The binder covered a patch of β-strands and loops on the bacterial histidine biosynthesis bifunctional protein HisIE. The patch offered valine, methionine and tryptophan side chains, along with an acidic loop and a loop rich in serine and arginine.

Target sequence: MPVIVQDFSTKQVLMMAWMNESAWQKTVSTREMWFWSRSRQELWHKGATSGHVQKVIRISVDCDSDVLLAEVDPAGGIACHTGAVSCFFTEVLNAGDRG

Starting binder, 87 residues with three helices: GSSSQEELFQQLIKLLKEFVKLERAAKDGNPGLKEKAKEIFEKFMEAFKQLQKAQGNGDDDADFFDDDDEQDSFAEEFAEMKKWLES

Predicted complex (target, then binder):
Amino acid sequence: MPVIVQDFSTKQVLMMAWMNESAWQKTVSTREMWFWSRSRQELWHKGATSGHVQKVIRISVDCDSDVLLAEVDPAGGIACHTGAVSCFFTEVLNAGDRG
Amino acid sequence: GSSSQEELFQQLIKLLKEFVKLERAAKDGNPGLKEKAKEIFEKFMEAFKQLQKAQGNGDDDADFFDDDDEQDSFAEEFAEMKKWLES
Repeated sequence: MPVIVQDFSTKQVLMMAWMNESAWQKTVSTREMWFWSRSRQELWHKGATSGHVQKVIRISVDCDSDVLLAEVDPAGGIACHTGAVSCFFTEVLNAGDRG
Repeated sequence: GSSSQEELFQQLIKLLKEFVKLERAAKDGNPGLKEKAKEIFEKFMEAFKQLQKAQGNGDDDADFFDDDDEQDSFAEEFAEMKKWLES
């Protein structure tokens, strides 16, 4: 499944990549973006060596569940929504965030 | 203004959805769809470039990888898509 990564504060589109179920599970458990490399057939943790990880603020799906939108803090210094782990999961399960 | 960036963003998502469907169909035994996938990918790249320009990047050669982390496979994914489209 493709994912568009956006800075949550500026709304700047940062990148696009692919997620599979393993990348999704890692992203949910760590609250940091993990992707699936189709060319390498492996997970990759964005910024794992450099420290420029993308802290997950919110992940949503579009209305037909074909594309993920990941709103992130690329600086890693902004707290996500306090207690937001359950909100994060609820928004993904509900497909199409109505903000 | 901000509504123009939102329109570009929605167009970007729509084009990505179309590309993914065409890529899958072309690889699943319908290679005639590869030319359509190329057309959609080019429109996606143009929408991304316009969105980056509107967001203040201002670069004519807008890169999809805008960080210094050489371990990032984001550029590898785009190179792989381009390689497939050109093959």

All structures and effects on binding here were computed predictions, plausible but never measured. Mutations always refer to the binder, and in each contact the binder residue is named first, its target partners after. The starting binder served as the current lead until something surpassed it.

The first design combined F9M, F48M and E76Q. Both phenylalanines had rested on the target's Val13, Phe9 also on Leu69, while Glu76 grazed Ser39 and Arg40. This variant was predicted to be an equally effective binder. Both methionines kept Val13, though Leu69 was lost, and Gln76 leaned on Arg40. Flexible nonpolar side chains apparently covered Val13 adequately.

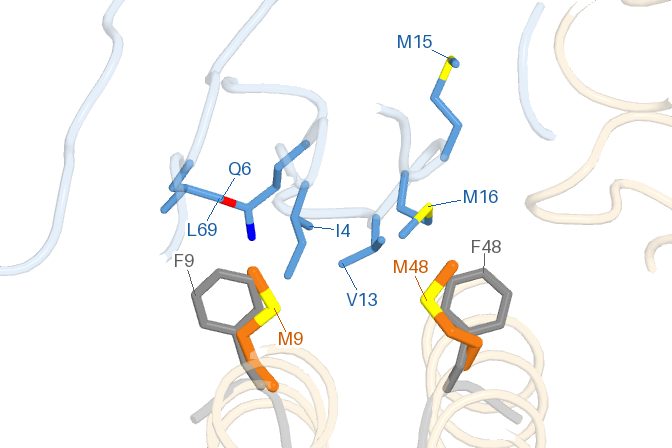
F9M and F48M near target Val13 and Leu69, with old side chains gray, new ones orange and target residues blue. Here and below, any dashes link polar atoms that lie close in one sampled model; the text goes by what most predictions agree on, which may be fewer bonds.

L12M, Q52N and E80A changed a leucine touching Val13, a glutamine hydrogen-bonded to Val13's backbone and a glutamate against Ser39. The design was likely on par with the current lead in modelled binding. Met12 added Ile4, perhaps offsetting the contacts that the shorter Asn52 and Ala80 gave up.

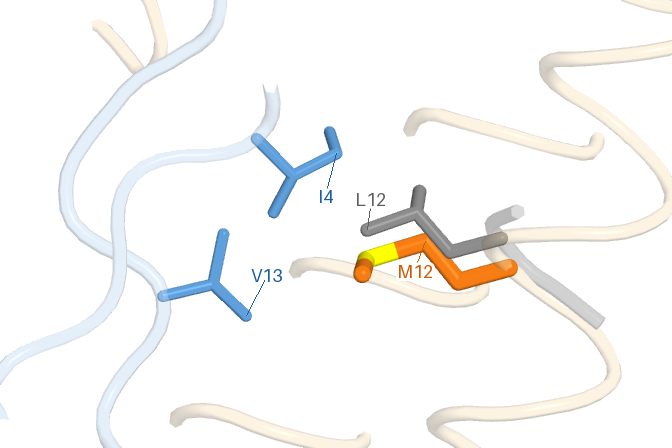
L12M beside target Ile4 and Val13.

Next came E23A, F48W and F78L. Glu23 had formed a salt bridge with Arg38, Phe48 touched Val13, and Phe78 had no steady partner. The prediction classed the set as affinity-neutral. Trp48 spread onto Met15 and Met16, possibly compensating for the binder's lost salt bridges to Arg38.

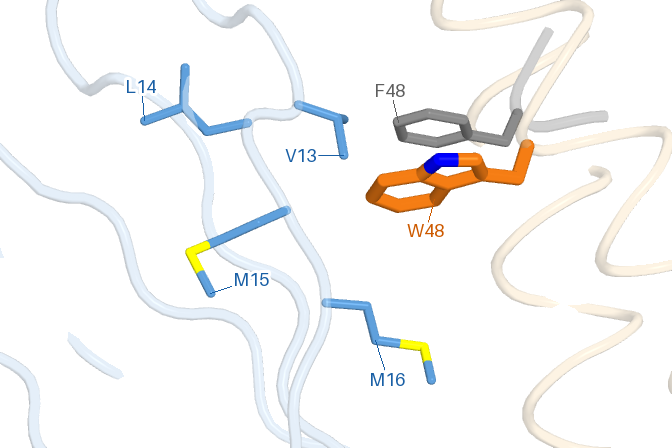
F48W with target Val13, Met15 and Met16.

Consider V20D with E77D. Val20 had touched Pro2 and Trp18, while Glu77 hydrogen-bonded to Trp18 and the backbone of Arg38 and Ser39, also pairing with Arg38's charge. The pair tended to leave predicted binding alone. Both positions lost Trp18 and the salt bridge went, but Asp77 kept the backbone bonds and added bonds to Ser37 and Ser39, plausibly a fair exchange.

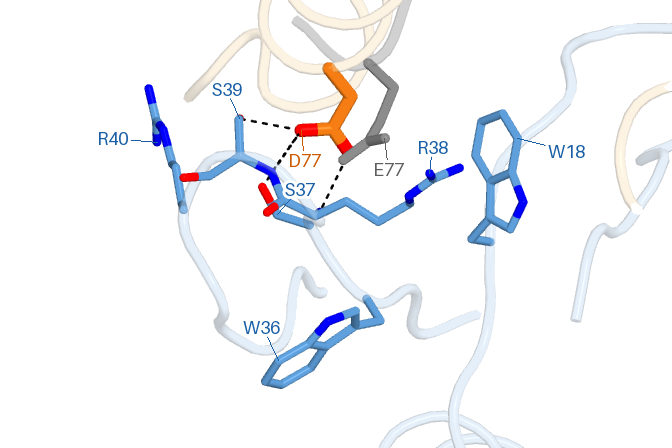
E77D with target Trp18, Ser37, Arg38 and Ser39.

Q55M and F78Y replaced a glutamine bonded to the backbone of Lys11 and Val13, and the unengaged Phe78. Computed affinity came out even with the current lead. Met55 lay against Lys11 and Gln12, and Tyr78 found no partner, suggesting that packing could substitute for those hydrogen bonds.

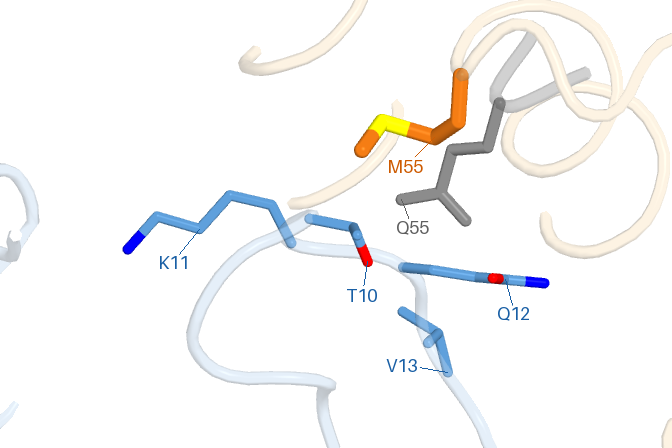
Q55M near target Lys11, Gln12 and Val13.

F9H, Q52N and E77Q altered the residues contacting, respectively, Val13 and Leu69, Val13's backbone, and Trp18 and the Ser37–Ser39 segment. This variant was predicted to be a weaker binder. It could not be placed reliably on the target, so no contacts explained the result. Q52N had been tolerated earlier, casting suspicion on the more polar His9 or the loss of negative charge at position 77.

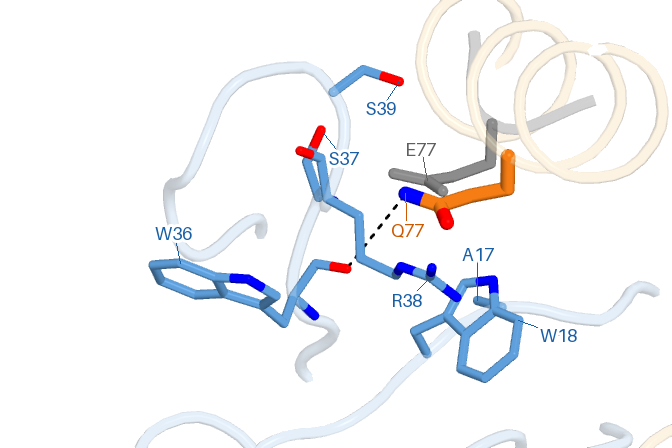
E77Q with target Trp18, Ser37, Arg38 and Ser39.

S73I alone replaced a serine in helix 3 that touched Trp44. It was likely a better binder in the prediction, and became the current lead. Ile73 contacted both Trp44 and Arg40, while the binder's Asp69 and Glu70 gained salt bridges to Arg40 and Lys46, respectively. The larger nonpolar side chain probably fitted better against the indole ring and the arginine's hydrocarbon stem.

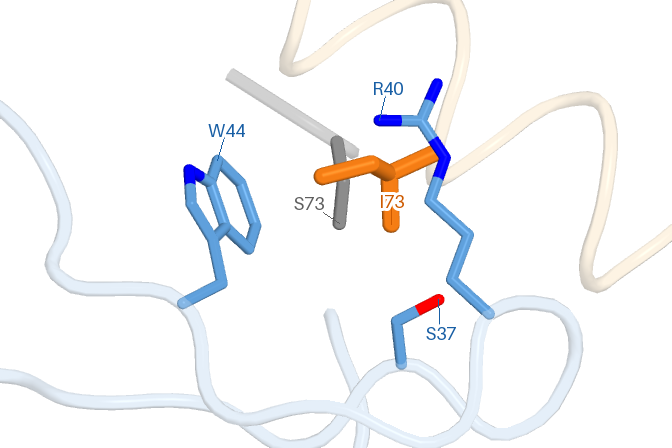
S73I beside target Arg40 and Trp44.

K17R, E70D and E80F followed. Lys17 had paired with Asp62 and touched Val67, Glu70 paired with Lys46 and touched Trp44, and Glu80 met Ser39. The set was classed as enhancing predicted affinity and was carried forward. Arg17 bridged both Asp62 and Asp64, Asp70 added hydrogen bonds to Trp44 and Gly47's backbone, and Phe80 covered Arg38 and Ser39. Arginine's broad charged group may have suited the clustered aspartates, but any of the three could have contributed.

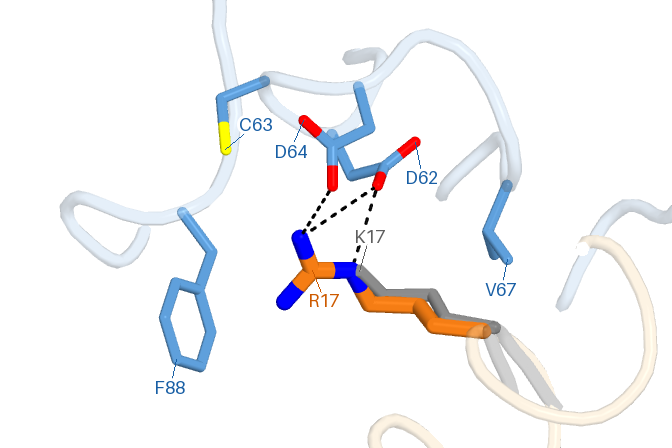
K17R with target Asp62, Asp64 and Val67.

Take K21R, Q52M and E77D. Lys21 had paired with the target's Asp64 and Asp66, Gln52 bonded to Val13's backbone, and Glu77 held Ser37–Ser39 and touched Trp18. These mutations tended to leave modelled binding unchanged. Arg21 and Met52 lost their predecessors' polar contacts, whereas Asp77 kept its hydrogen bonds, which perhaps mattered more.

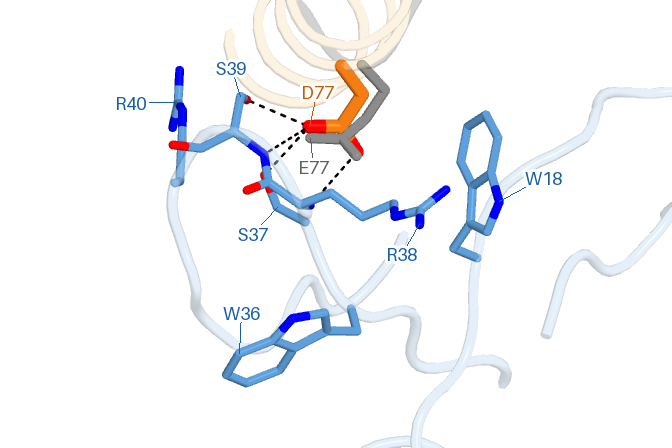
E77D near target Trp18, Ser37 and Ser39.

Another design joined F64Y, E77D and M81V. Phe64, in a binder loop, had rested on Leu14 and Met15, Glu77 held Ser37–Ser39, and Met81 only brushed Trp18 and Arg38. Its predicted affinity came out ahead, making it the current lead. Tyr64 traded Met15 for Lys46 and Pro74, Asp77 preserved the hydrogen bonds, and Val81 and Phe78 settled onto Trp18. Better coverage of that tryptophan may have helped, though no mutation was isolated.

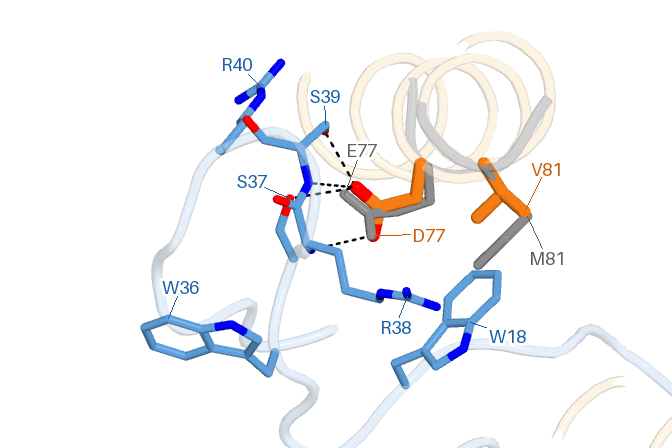
E77D and M81V with target Trp18, Ser37, Arg38 and Ser39.

F9I, K21P and L51Y replaced two residues on Val13 and the lysine paired with the target's Asp64 and Asp66. The variant was a weaker binder than the current lead, as computed. Ile9 missed Leu69 and Pro21 made no steady contact, while Tyr51 gained a bond to Val13's backbone as Gln52 lost its own. Besides removing salt bridges, proline may have distorted helix 1, since it cannot donate a backbone hydrogen bond.

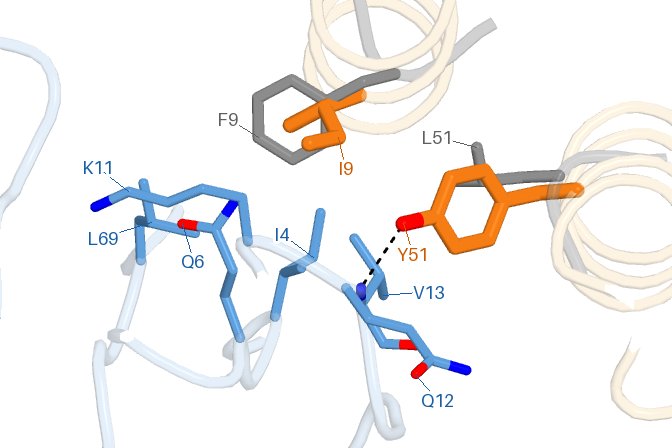
F9I and L51Y near target Val13 and Leu69.

F44L came with two reversions, Y64F and V81M. Phe44 had touched Met16, Tyr64 met Leu14, Lys46 and Pro74, and Val81 sat on Trp18. Expected binding was likely on par with the current lead. Leu44 kept Met16, Phe64 kept a backbone hydrogen bond to Lys46, and Met81 reached Trp18 and Arg38. Neither Tyr64 nor Val81 therefore seemed indispensable.

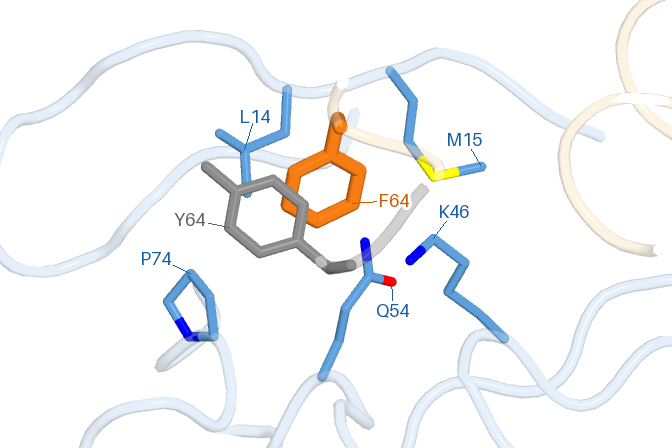
Y64F, with the old binder laid onto the new pose, near target Leu14, Met15, Lys46 and Pro74.

V20T and F78M changed a valine against the target's Pro2 and Asp66, and a phenylalanine on Met16 and Trp18. The prediction classed the pair as affinity-enhancing, and both were kept. Each new residue retained those contacts, and Thr20 added a hydrogen bond to the backbone of Asp66, as did Arg24 to that of Ser65. Threonine offered valine's shape plus a hydroxyl, a plausible advantage beside this polar loop, although Met78 may have shared the credit.

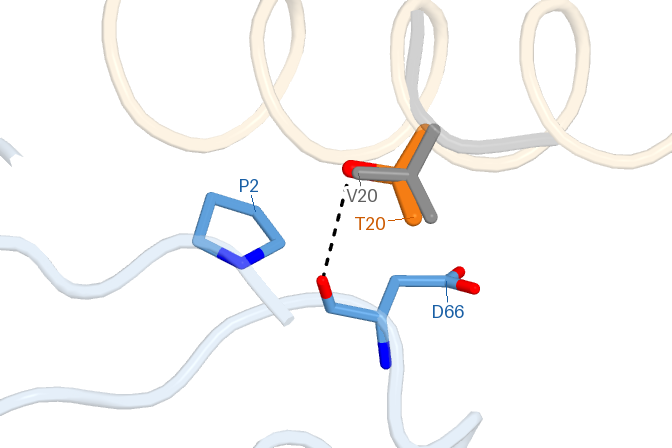
V20T beside target Pro2 and Asp66.

Consider F44Y, D67A and D69E. Phe44 had touched Ile4 and Met16, the binder's loop residue Asp67 hydrogen-bonded to Thr49 and Ser50, and Asp69 skimmed Arg40. Together the mutations tended to worsen predicted binding. Ala67 lost hold of the target, Tyr44 lost Ile4 and Thr20 lost its backbone partner, although Glu69 bonded to Thr49. Removing Asp67's network was a likely cause, but was not tested alone.

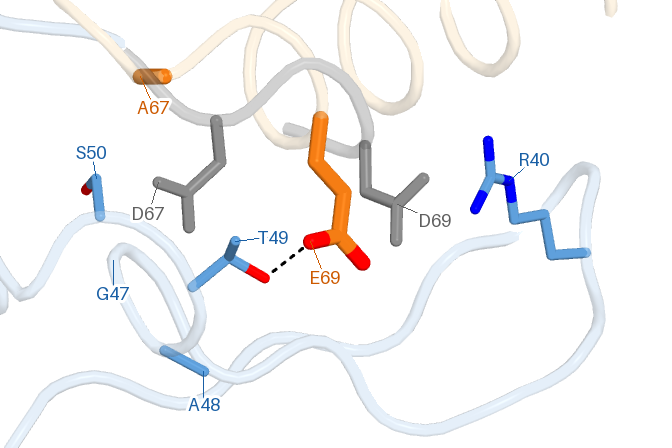
D67A and D69E with target Arg40, Thr49 and Ser50.

Q5I replaced a helix 1 glutamine with no steady target contact. Modelled affinity came out even. Ile5 made none either, presumably lying too far from the interface to matter.

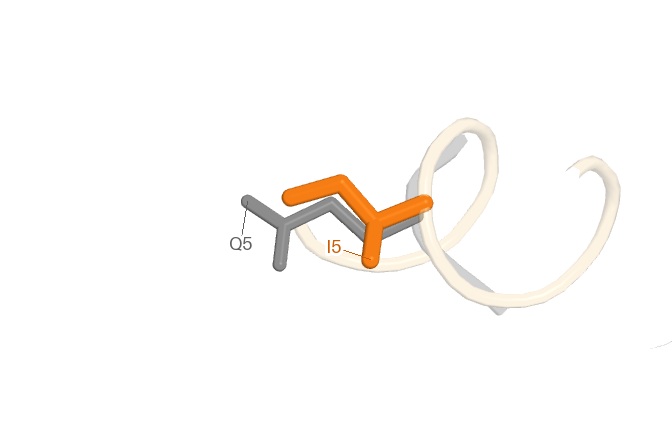
Q5I, with no target residue close enough to draw.

F19Y, K53R and D66G changed two residues without steady partners and the binder's own Asp66, which had hydrogen-bonded to His52. This variant was predicted to bind as effectively as the current lead. Tyr19 and Arg53 stayed unengaged and Gly66 only grazed Ser50 and His52, suggesting that the lost bond was dispensable.

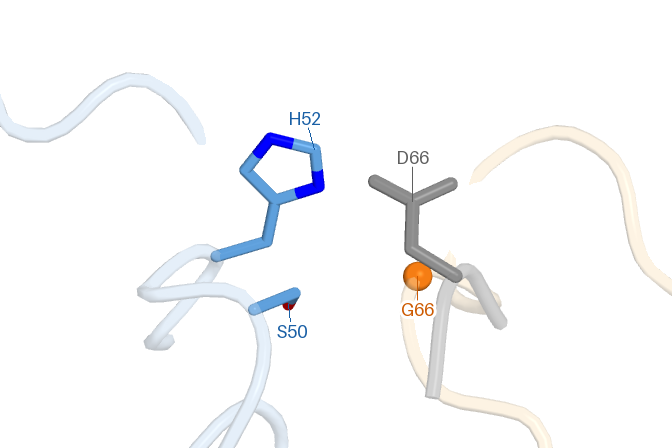
D66G near target Ser50 and His52.

The best design overall carried K17R, V20T, F64Y, E70D, S73I, E77D, F78M, E80F and M81V. It was predicted to bind far better than the starting binder, with a confidently modelled interface.

Final sequence: GSSSQEELFQQLIKLLREFTKLERAAKDGNPGLKEKAKEIFEKFMEAFKQLQKAQGNGDDDADYFDDDDDQDIFAEDMAFVKKWLES

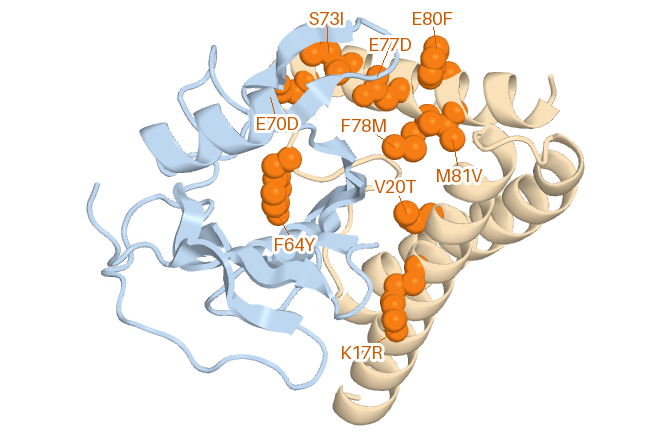
The final complex, with the target pale blue, the binder pale orange and side chains that differ from the start as orange spheres.

The predictions favored nonpolar cover for the target's hydrophobic surface: binder Phe9, Phe48 and Leu51 on Val13, Leu16 and Phe44 on Ile4, and Met78 and Val81 on Trp18. Several of these positions tolerated other nonpolar side chains. The clearest single gain was isoleucine at binder position 73, against Arg40 and Trp44.

Around that cover, they favored polar groups matched to the target's loops. On the binder, this meant positive charges at 17 and 21 and threonine at 20 facing the acidic loop, aspartates at 67 and 70 along target Trp44–Ser50, and a carboxylate at 77, with phenylalanine at 80, facing target Ser37–Ser39. The changes to avoid, each implicated only in combination, were histidine or isoleucine at binder position 9, proline within helix 1, and removal of the carboxylate at 67 or 77.